Interface edits in a minibinder against an Oceanospirillaceae heme-binding protein

The target was a heme-binding protein from Oceanospirillaceae.

Target sequence: MTTLIQTLHELSCDSALTMIQAAKQKAEQLGLAICVSVVGPQGLPLASIRMNGAPLHSITLAEDKAYTAVSFKRPTHEWDERLASQPKVQQALATRDRFTMLGGGLPIRLTLSSALTTDSELTTSLEFTPGSNSIGSLTESTVLVGAVGVSGGSVQQDIECAEAAIAALLS

Starting binder: SAAEILKRKDKIYVNGEPGEPSDTLFAALMEAALEKMKREGYDPAEVRAVFKEVLKEEDSEYVKEKLRELIAQA

Computed backbone of the complex, before any changes:
């Protein structure tokens, strides 16, 4: 076992574009114009969109929601409850750059199945491998591959668009 | 198969620990699965049967209503 290096699994940019398209489609169904930001596991941008007419402040809010979600590995709407009894922490975090407690930021975690061959690259896959009667046990691990942030509607509408983006990874 | 597409939902997590998706994420996953099945030309009767099995196991009225809508669209 080596611990000298770490392997990171990053959402592909093509998947980020698919997510953006799905979020946009959901926003259109809701009558909204939104901004969407998709970031990798280290908070680096992969793709973003501003729908025409989306509020200007939604640009950075979507980015901050994605960054906060990937940084803390939790949906941004969970912060209200987590900090309800810790007003000093809440106040300190509220003044930080790129932090937001506004809902609409969701981390993306995938369960990866390692191949039984140690020489194979791990693949990020949303598919089970049907028809294989495992010769040994498959090892599954949950990895953070990025996050998505949406801004432009109500908090609940932003969450719904972000969820549509994540659900598109089934395709 | 249609059943295999639906099992993919178990691979996506948005909370700090693996667990059941929220009702709204679950509904979004089911909607995306239906769109994929339609795009890939699955038999509508097979699609409805799979979604009806999911409906039987759900307790949430929000999720049940979304599933009924999806079944009607299949």

All structures and binding outcomes here were predicted by computer rather than measured.

Round 1 changed Leu25 to Phe and Leu29 to Val in the binder's second helix. Leu25 had touched target Glu163, and Leu29 target Ala167 and Leu170. Predicted binding was about the same, so neither edit was kept. Phe25 additionally reached target Ile166 and Ala167, while Val29 retained leucine's partners. A gain from the larger ring may have offset a loss from the shorter valine.

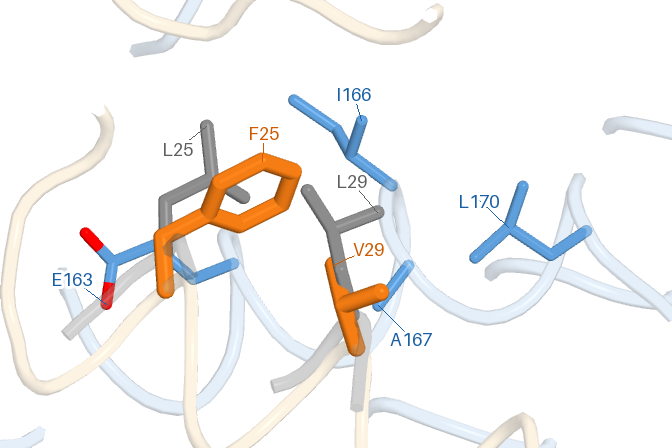
Leu25 to Phe and Leu29 to Val, with old side chains gray, new ones orange, and target Glu163, Ile166, Ala167 and Leu170 blue. In every panel, a dashed line is a polar contact in that particular model; some don't hold up in repeat predictions, and the text doesn't count them.

Round 2 combined Tyr13 to Phe with Leu29 to Gln. Tyr13, in a binder loop, had lain against target Arg109 and shared a backbone hydrogen bond with it, while Leu29 had covered target Ala167 and Leu170. Predicted affinity decreased sharply, leaving no reliable pose. Polar glutamine probably suited that nonpolar patch poorly, though the missing tyrosine hydroxyl could also have mattered.

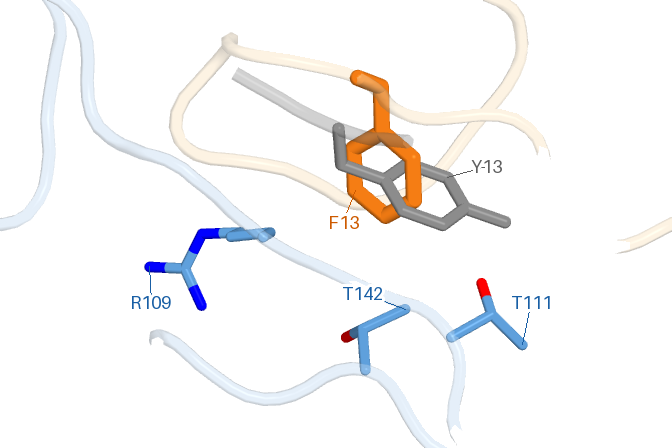
Tyr13 to Phe beside target Arg109, Thr111 and Thr142.

Round 3 changed Arg8 to Ser in the first helix and Lys36 to Arg in the second. Arg8 had formed a salt bridge with target Glu127 and a hydrogen bond to the target's Leu170 backbone. Lys36 had grazed target Leu170 and Ser171. Predicted binding was much stronger, making this the best design so far. Arg36 now bonded to that backbone and rested on Ser171, while Ser8 hardly reached Leu170. Elsewhere, binder Ile12 gained target Leu110, and binder Glu31 lost its salt bridge to target Lys26. Arginine may have reached the end of the target helix more comfortably from position 36, but neither edit was tested alone.

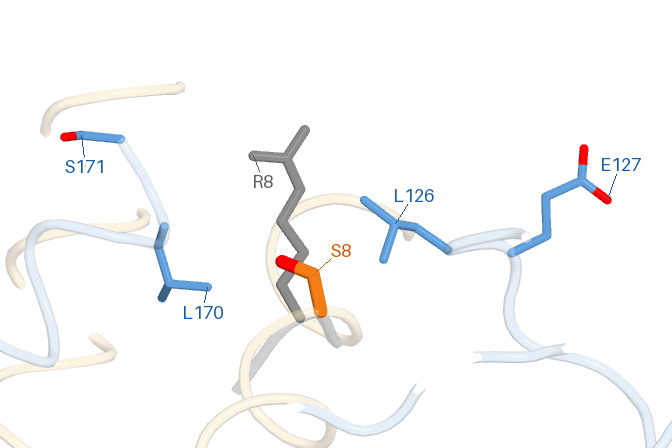
Arg8 to Ser near target Glu127, Leu170 and Ser171.

With Ser8 and Arg36 carried forward, round 4 changed Lys9 to Gln, Ala32 to Leu and Ala33 to Leu. Ala32 had sat against target Ala167 and Leu170, and the other two had brushed Leu170. The predicted effect was strongly negative, and the binder's placement became uncertain. The leucines may have crowded the closely apposed helices.

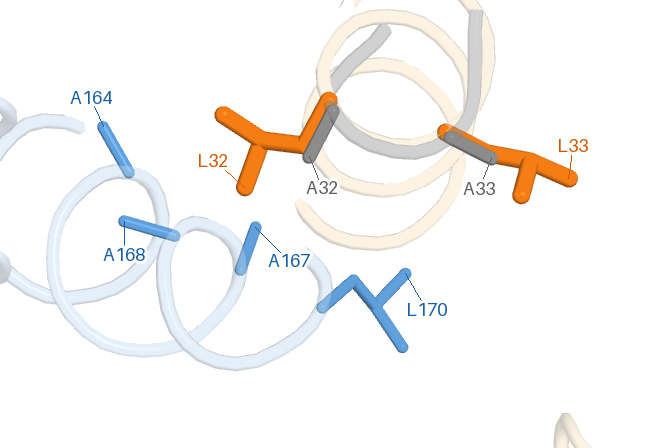
Ala32 to Leu and Ala33 to Leu, overlaid on the earlier pose near target Ala167 and Leu170.

Round 5 paired Asn15 to Trp in the loop with Leu25 to Asn. Asn15 had made a backbone hydrogen bond to target Arg109, and Leu25 had leaned on target Glu163. The pair was predicted to weaken binding greatly, and no dependable complex emerged. Tryptophan's bulk or the loss of nonpolar surface at position 25 could have been responsible.

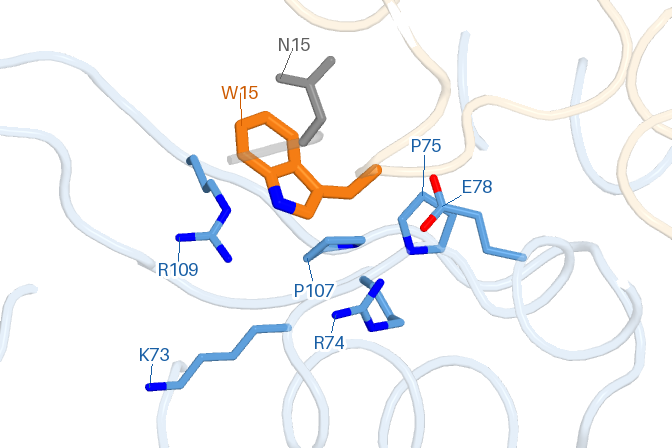
Asn15 to Trp, overlaid on the earlier pose near target Pro75, Pro107 and Arg109.

Round 6 shortened Leu25 to Val and Leu29 to Ala, which between them had contacted target Glu163, Ala167 and Leu170. Predicted binding was far weaker. No trustworthy pose remained, but the smaller side chains plausibly left the space between the helices underfilled.

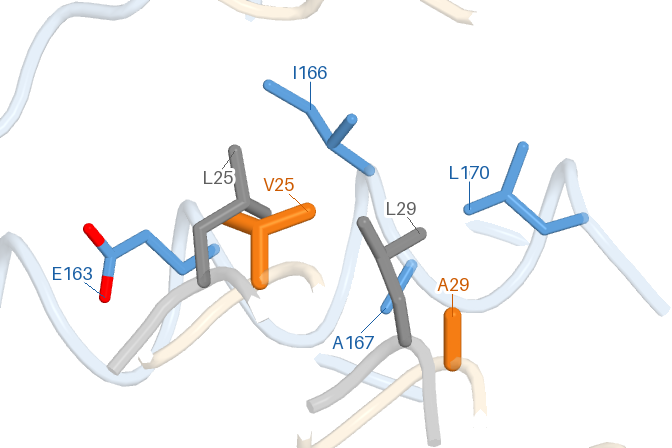
Leu25 to Val and Leu29 to Ala facing target Glu163, Ile166, Ala167 and Leu170.

Round 7 changed Tyr13 to Gln and Ala28 to Ile. By then Tyr13 touched target Arg109 and Thr142, hydrogen-bonding to both, while Ala28 skimmed target Glu163, Ala164 and Ala167. Predicted affinity decreased steeply, with no settled pose. Losing the aromatic ring or wedging a branched side chain between the helices might explain it.

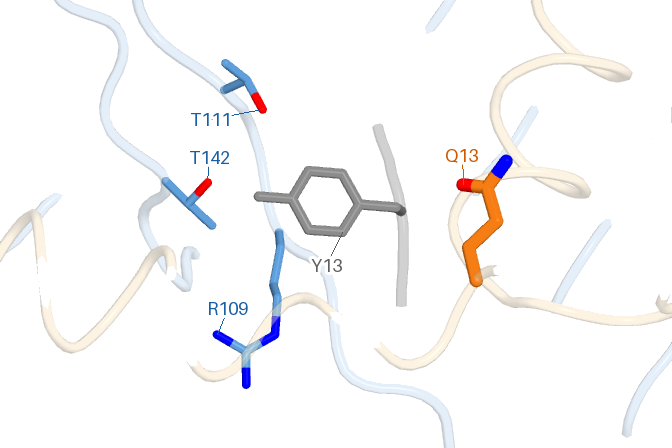
Tyr13 to Gln, overlaid on the earlier pose near target Arg109 and Thr142.

Round 8 changed Lys11 to Asn and Ile12 to Leu, where the first helix met the loop. Lys11 had paired backbones with target Thr111 and lain against target Phe128. Ile12 had nestled among target Leu110, Leu169 and Leu170. The predicted effect was large and negative, and the binder could not be placed reliably. The leucine cluster may have preferred isoleucine's shape, although Asn11 could equally have been the cause.

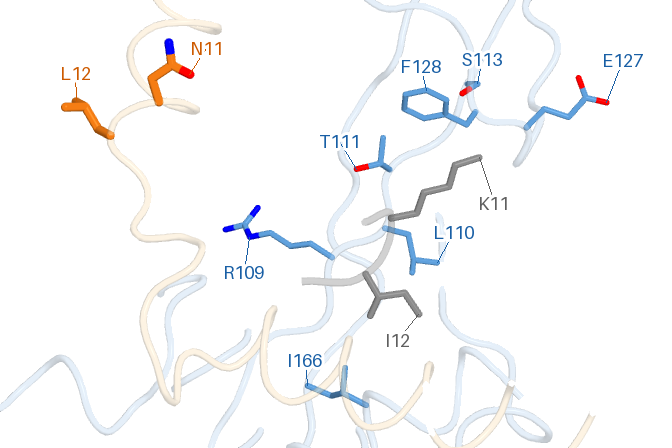
Lys11 to Asn and Ile12 to Leu, overlaid on the earlier pose near target Leu110, Thr111 and Phe128.

In round 9, Lys11 to Gln accompanied Leu29 to Val. The lysine had touched target Thr111 and Phe128, and the leucine target Ala167 and Leu170. Predicted binding was much weaker, without a credible pose. Val29 had been tolerated beside Phe25 in round 1, so perhaps it needed that larger neighbor, or Gln11 was costly.

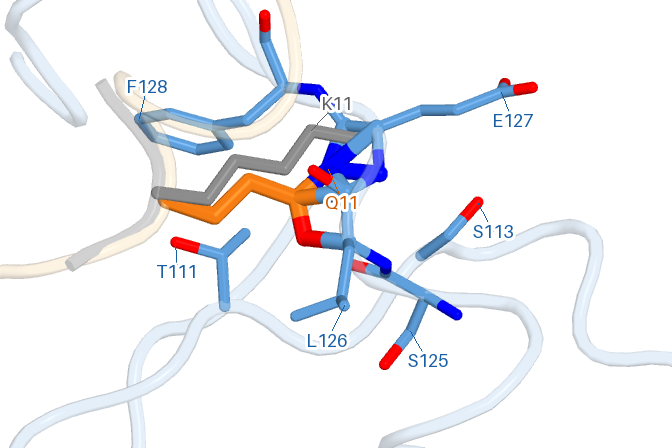
Lys11 to Gln beside target Thr111 and Phe128.

Round 10 combined Tyr13 to Gln with Leu25 to Arg. The tyrosine had contacted target Arg109 and Thr142, and the leucine target Glu163. These edits were predicted to weaken binding severely, and the new contacts were uncertain. Although arginine could in principle pair with Glu163, its charge may have sat badly near target Ile166, compounding the loss of the tyrosine ring.

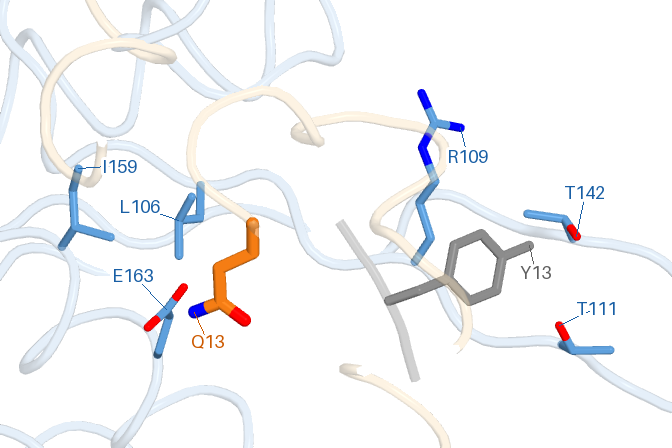
Tyr13 to Gln, overlaid on the earlier pose with target Arg109, Thr111 and Thr142.

Round 11 trimmed Ile12 to Val and Val14 to Gly. Ile12 had occupied the target's leucine cluster, and Val14 had rested on target Leu106 and Pro107. Predicted affinity decreased greatly. Val12 touched target Leu110, Ile166 and Leu169 but lost Leu170, and Gly14 made only glancing contacts. Binder Lys11 also left target Phe128. New contacts from binder Gly16 to target Arg109 and binder Pro18 to target Thr142 apparently could not compensate for thinner packing and a more flexible loop.

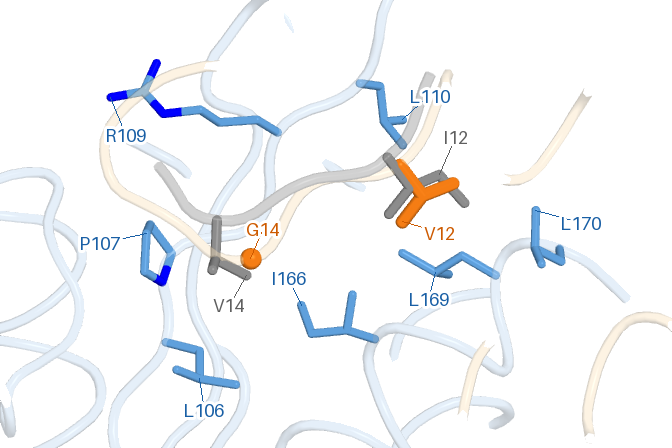
Ile12 to Val and Val14 to Gly near target Leu106, Pro107, Leu110 and Leu170.

Round 12 changed Lys9 to Leu and Lys11 to Gln. Lys9 had just reached target Leu170, whereas Lys11 had lain on target Thr111 and Phe128. The predicted effect was heavily negative, with no reliable pose to explain it. Gln11, shared with round 9, was a suspect but was never isolated.

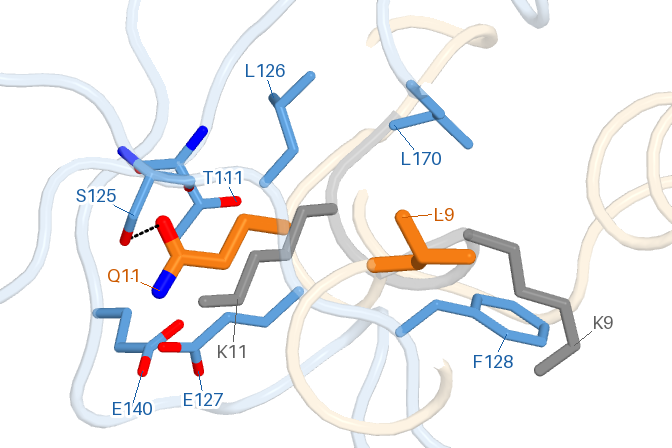
Lys9 to Leu and Lys11 to Gln near target Thr111, Phe128 and Leu170.

Round 13 introduced Ser8 to Val, Lys11 to Gln and Arg36 to Leu. Ser8 had grazed target Leu170, Arg36 had bonded to its backbone, and Lys11 had touched target Thr111 and Phe128. Predicted binding was far weaker and the pose unresolved. Leucine's side chain could not supply arginine's hydrogen bond, a likely cost alongside any from Gln11.

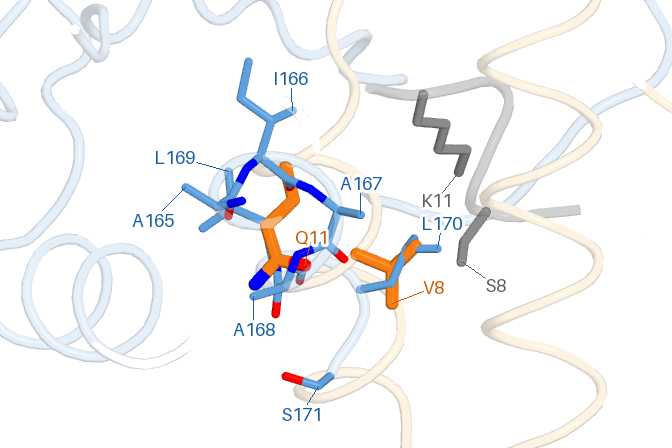
Ser8 to Val and Lys11 to Gln, overlaid on the earlier pose with target Leu169, Leu170 and Ser171.

Round 14 changed Lys11 to Asp, Val14 to Ile and Leu25 to Phe. Their target partners had been Thr111 and Phe128, Leu106 and Pro107, and Glu163, respectively. Predicted affinity increased, and all three edits entered the best design so far. Ile14 traded Pro107 for target Ile166, and Phe25 added target Ile166 and Ala167. Asp11 kept the backbone bond to Thr111 but lost Phe128, while binder Leu29 lost target Leu170. Fuller nonpolar packing around Ile166 probably outweighed those losses.

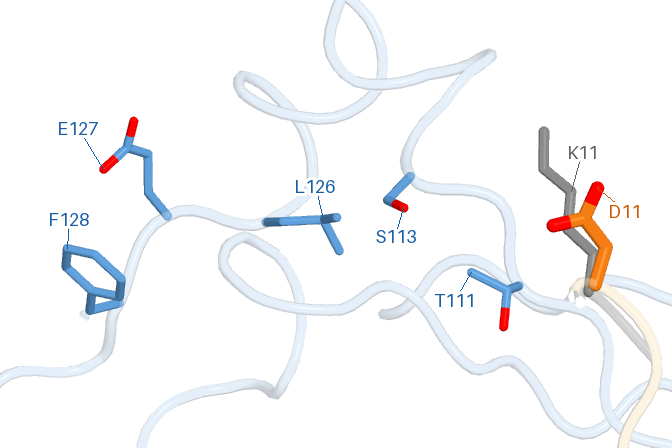
Lys11 to Asp beside target Thr111 and Phe128.

Round 15 changed Tyr13 to Glu and Ala32 to Gln. Tyr13 had paired backbones with target Arg109 and touched target Thr142, and Ala32 had abutted target Ala167. The predicted effect was strongly negative, with no convincing pose. Any attraction between glutamate and Arg109 seemingly failed to make up for the lost ring or the extra bulk at position 32.

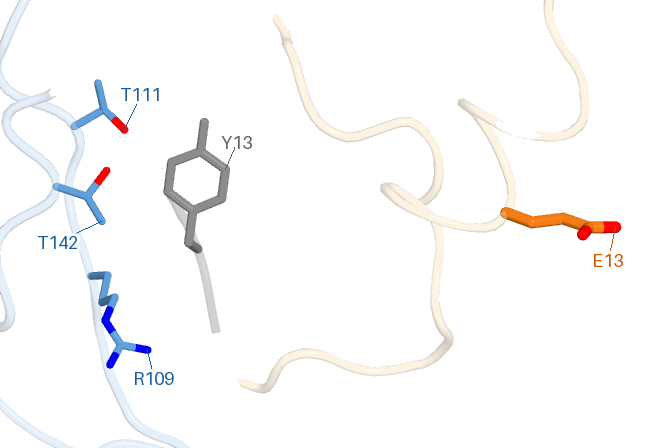
Tyr13 to Glu, overlaid on the earlier pose near target Arg109 and Thr142.

Round 16 combined Asp10 to Leu, Ile14 to Tyr and Thr24 to Leu. Asp10 had brushed target Thr111, and Ile14 had contacted target Leu106 and Ile166. Thr24 had touched target Glu160 and hydrogen-bonded to target Glu163. Predicted affinity decreased sharply, and the binder's position was unclear. Tyrosine may have been too large, and leucine lacked threonine's hydrogen-bonding hydroxyl.

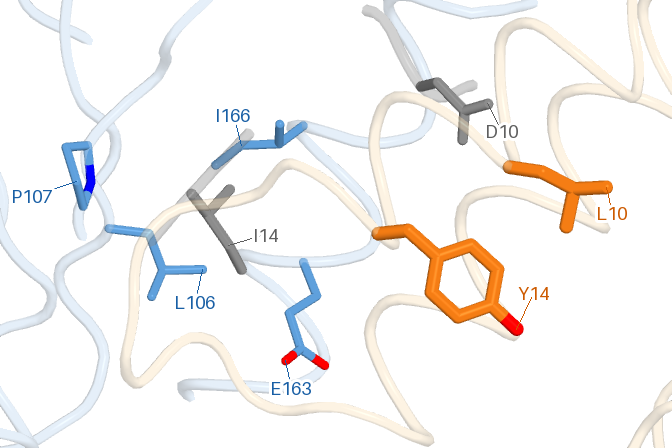
Ile14 to Tyr and Asp10 to Leu, overlaid on the earlier pose with target Leu106, Pro107 and Ile166.

Round 17 changed Ser8 to Ile and Asp11 to Lys. Ser8 had scarcely met target Leu170, and Asp11 had contacted target Thr111. The pair was predicted to strengthen binding and was kept. Ile8 settled against Leu170, and Lys11 regained target Phe128. Binder Asn15 also gained target Pro75, and binder Ala33 target Leu170. Added nonpolar contact, including that of lysine's long stem, was the likely benefit.

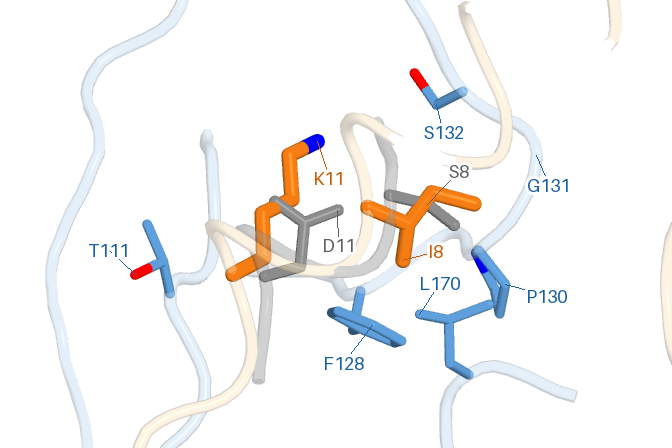
Ser8 to Ile and Asp11 to Lys near target Thr111, Phe128 and Leu170.

The round 17 design was the best overall, with much stronger predicted binding than the start. Its net edits were Arg8 to Ile, Val14 to Ile, Leu25 to Phe and Lys36 to Arg.

Final binder: SAAEILKIKDKIYINGEPGEPSDTFFAALMEAALERMKREGYDPAEVRAVFKEVLKEEDSEYVKEKLRELIAQA

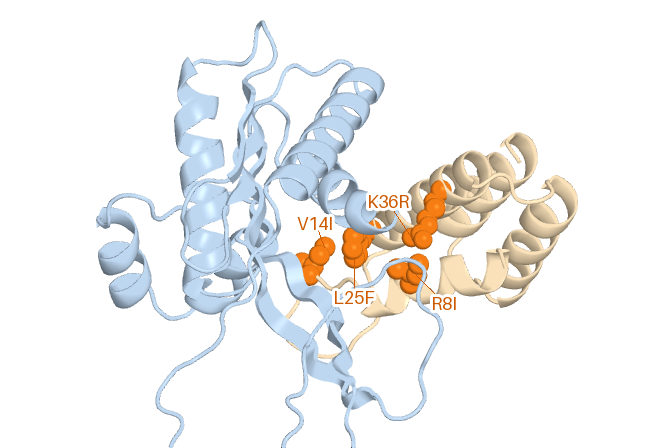
The final complex, with the target pale blue, the binder pale orange and side chains differing from the start as orange spheres.

The predictions favored nonpolar coverage of the target helix from Ile166 to Leu170 and the neighboring strand. The binder supplied this with isoleucines at positions 8, 12 and 14, Phe25 and Leu29. Around that core, binder Lys11 and Tyr13 paired backbones with target Thr111 and Arg109 while offering a long stem and a ring for packing. The small hydroxyl-bearing Ser22 and Thr24 bonded to target Glu163, and Arg36 to the target's Leu170 backbone.

The predictions disfavored variants with polar residues at binder positions 25 or 29, shortened side chains at both, or larger replacements for the alanines at 28, 32 and 33. The same held for replacing Ile12 or Tyr13, and for glutamine at 11 or glycine or tyrosine at 14. Because every round combined edits, these preferences remained inferences about individual positions.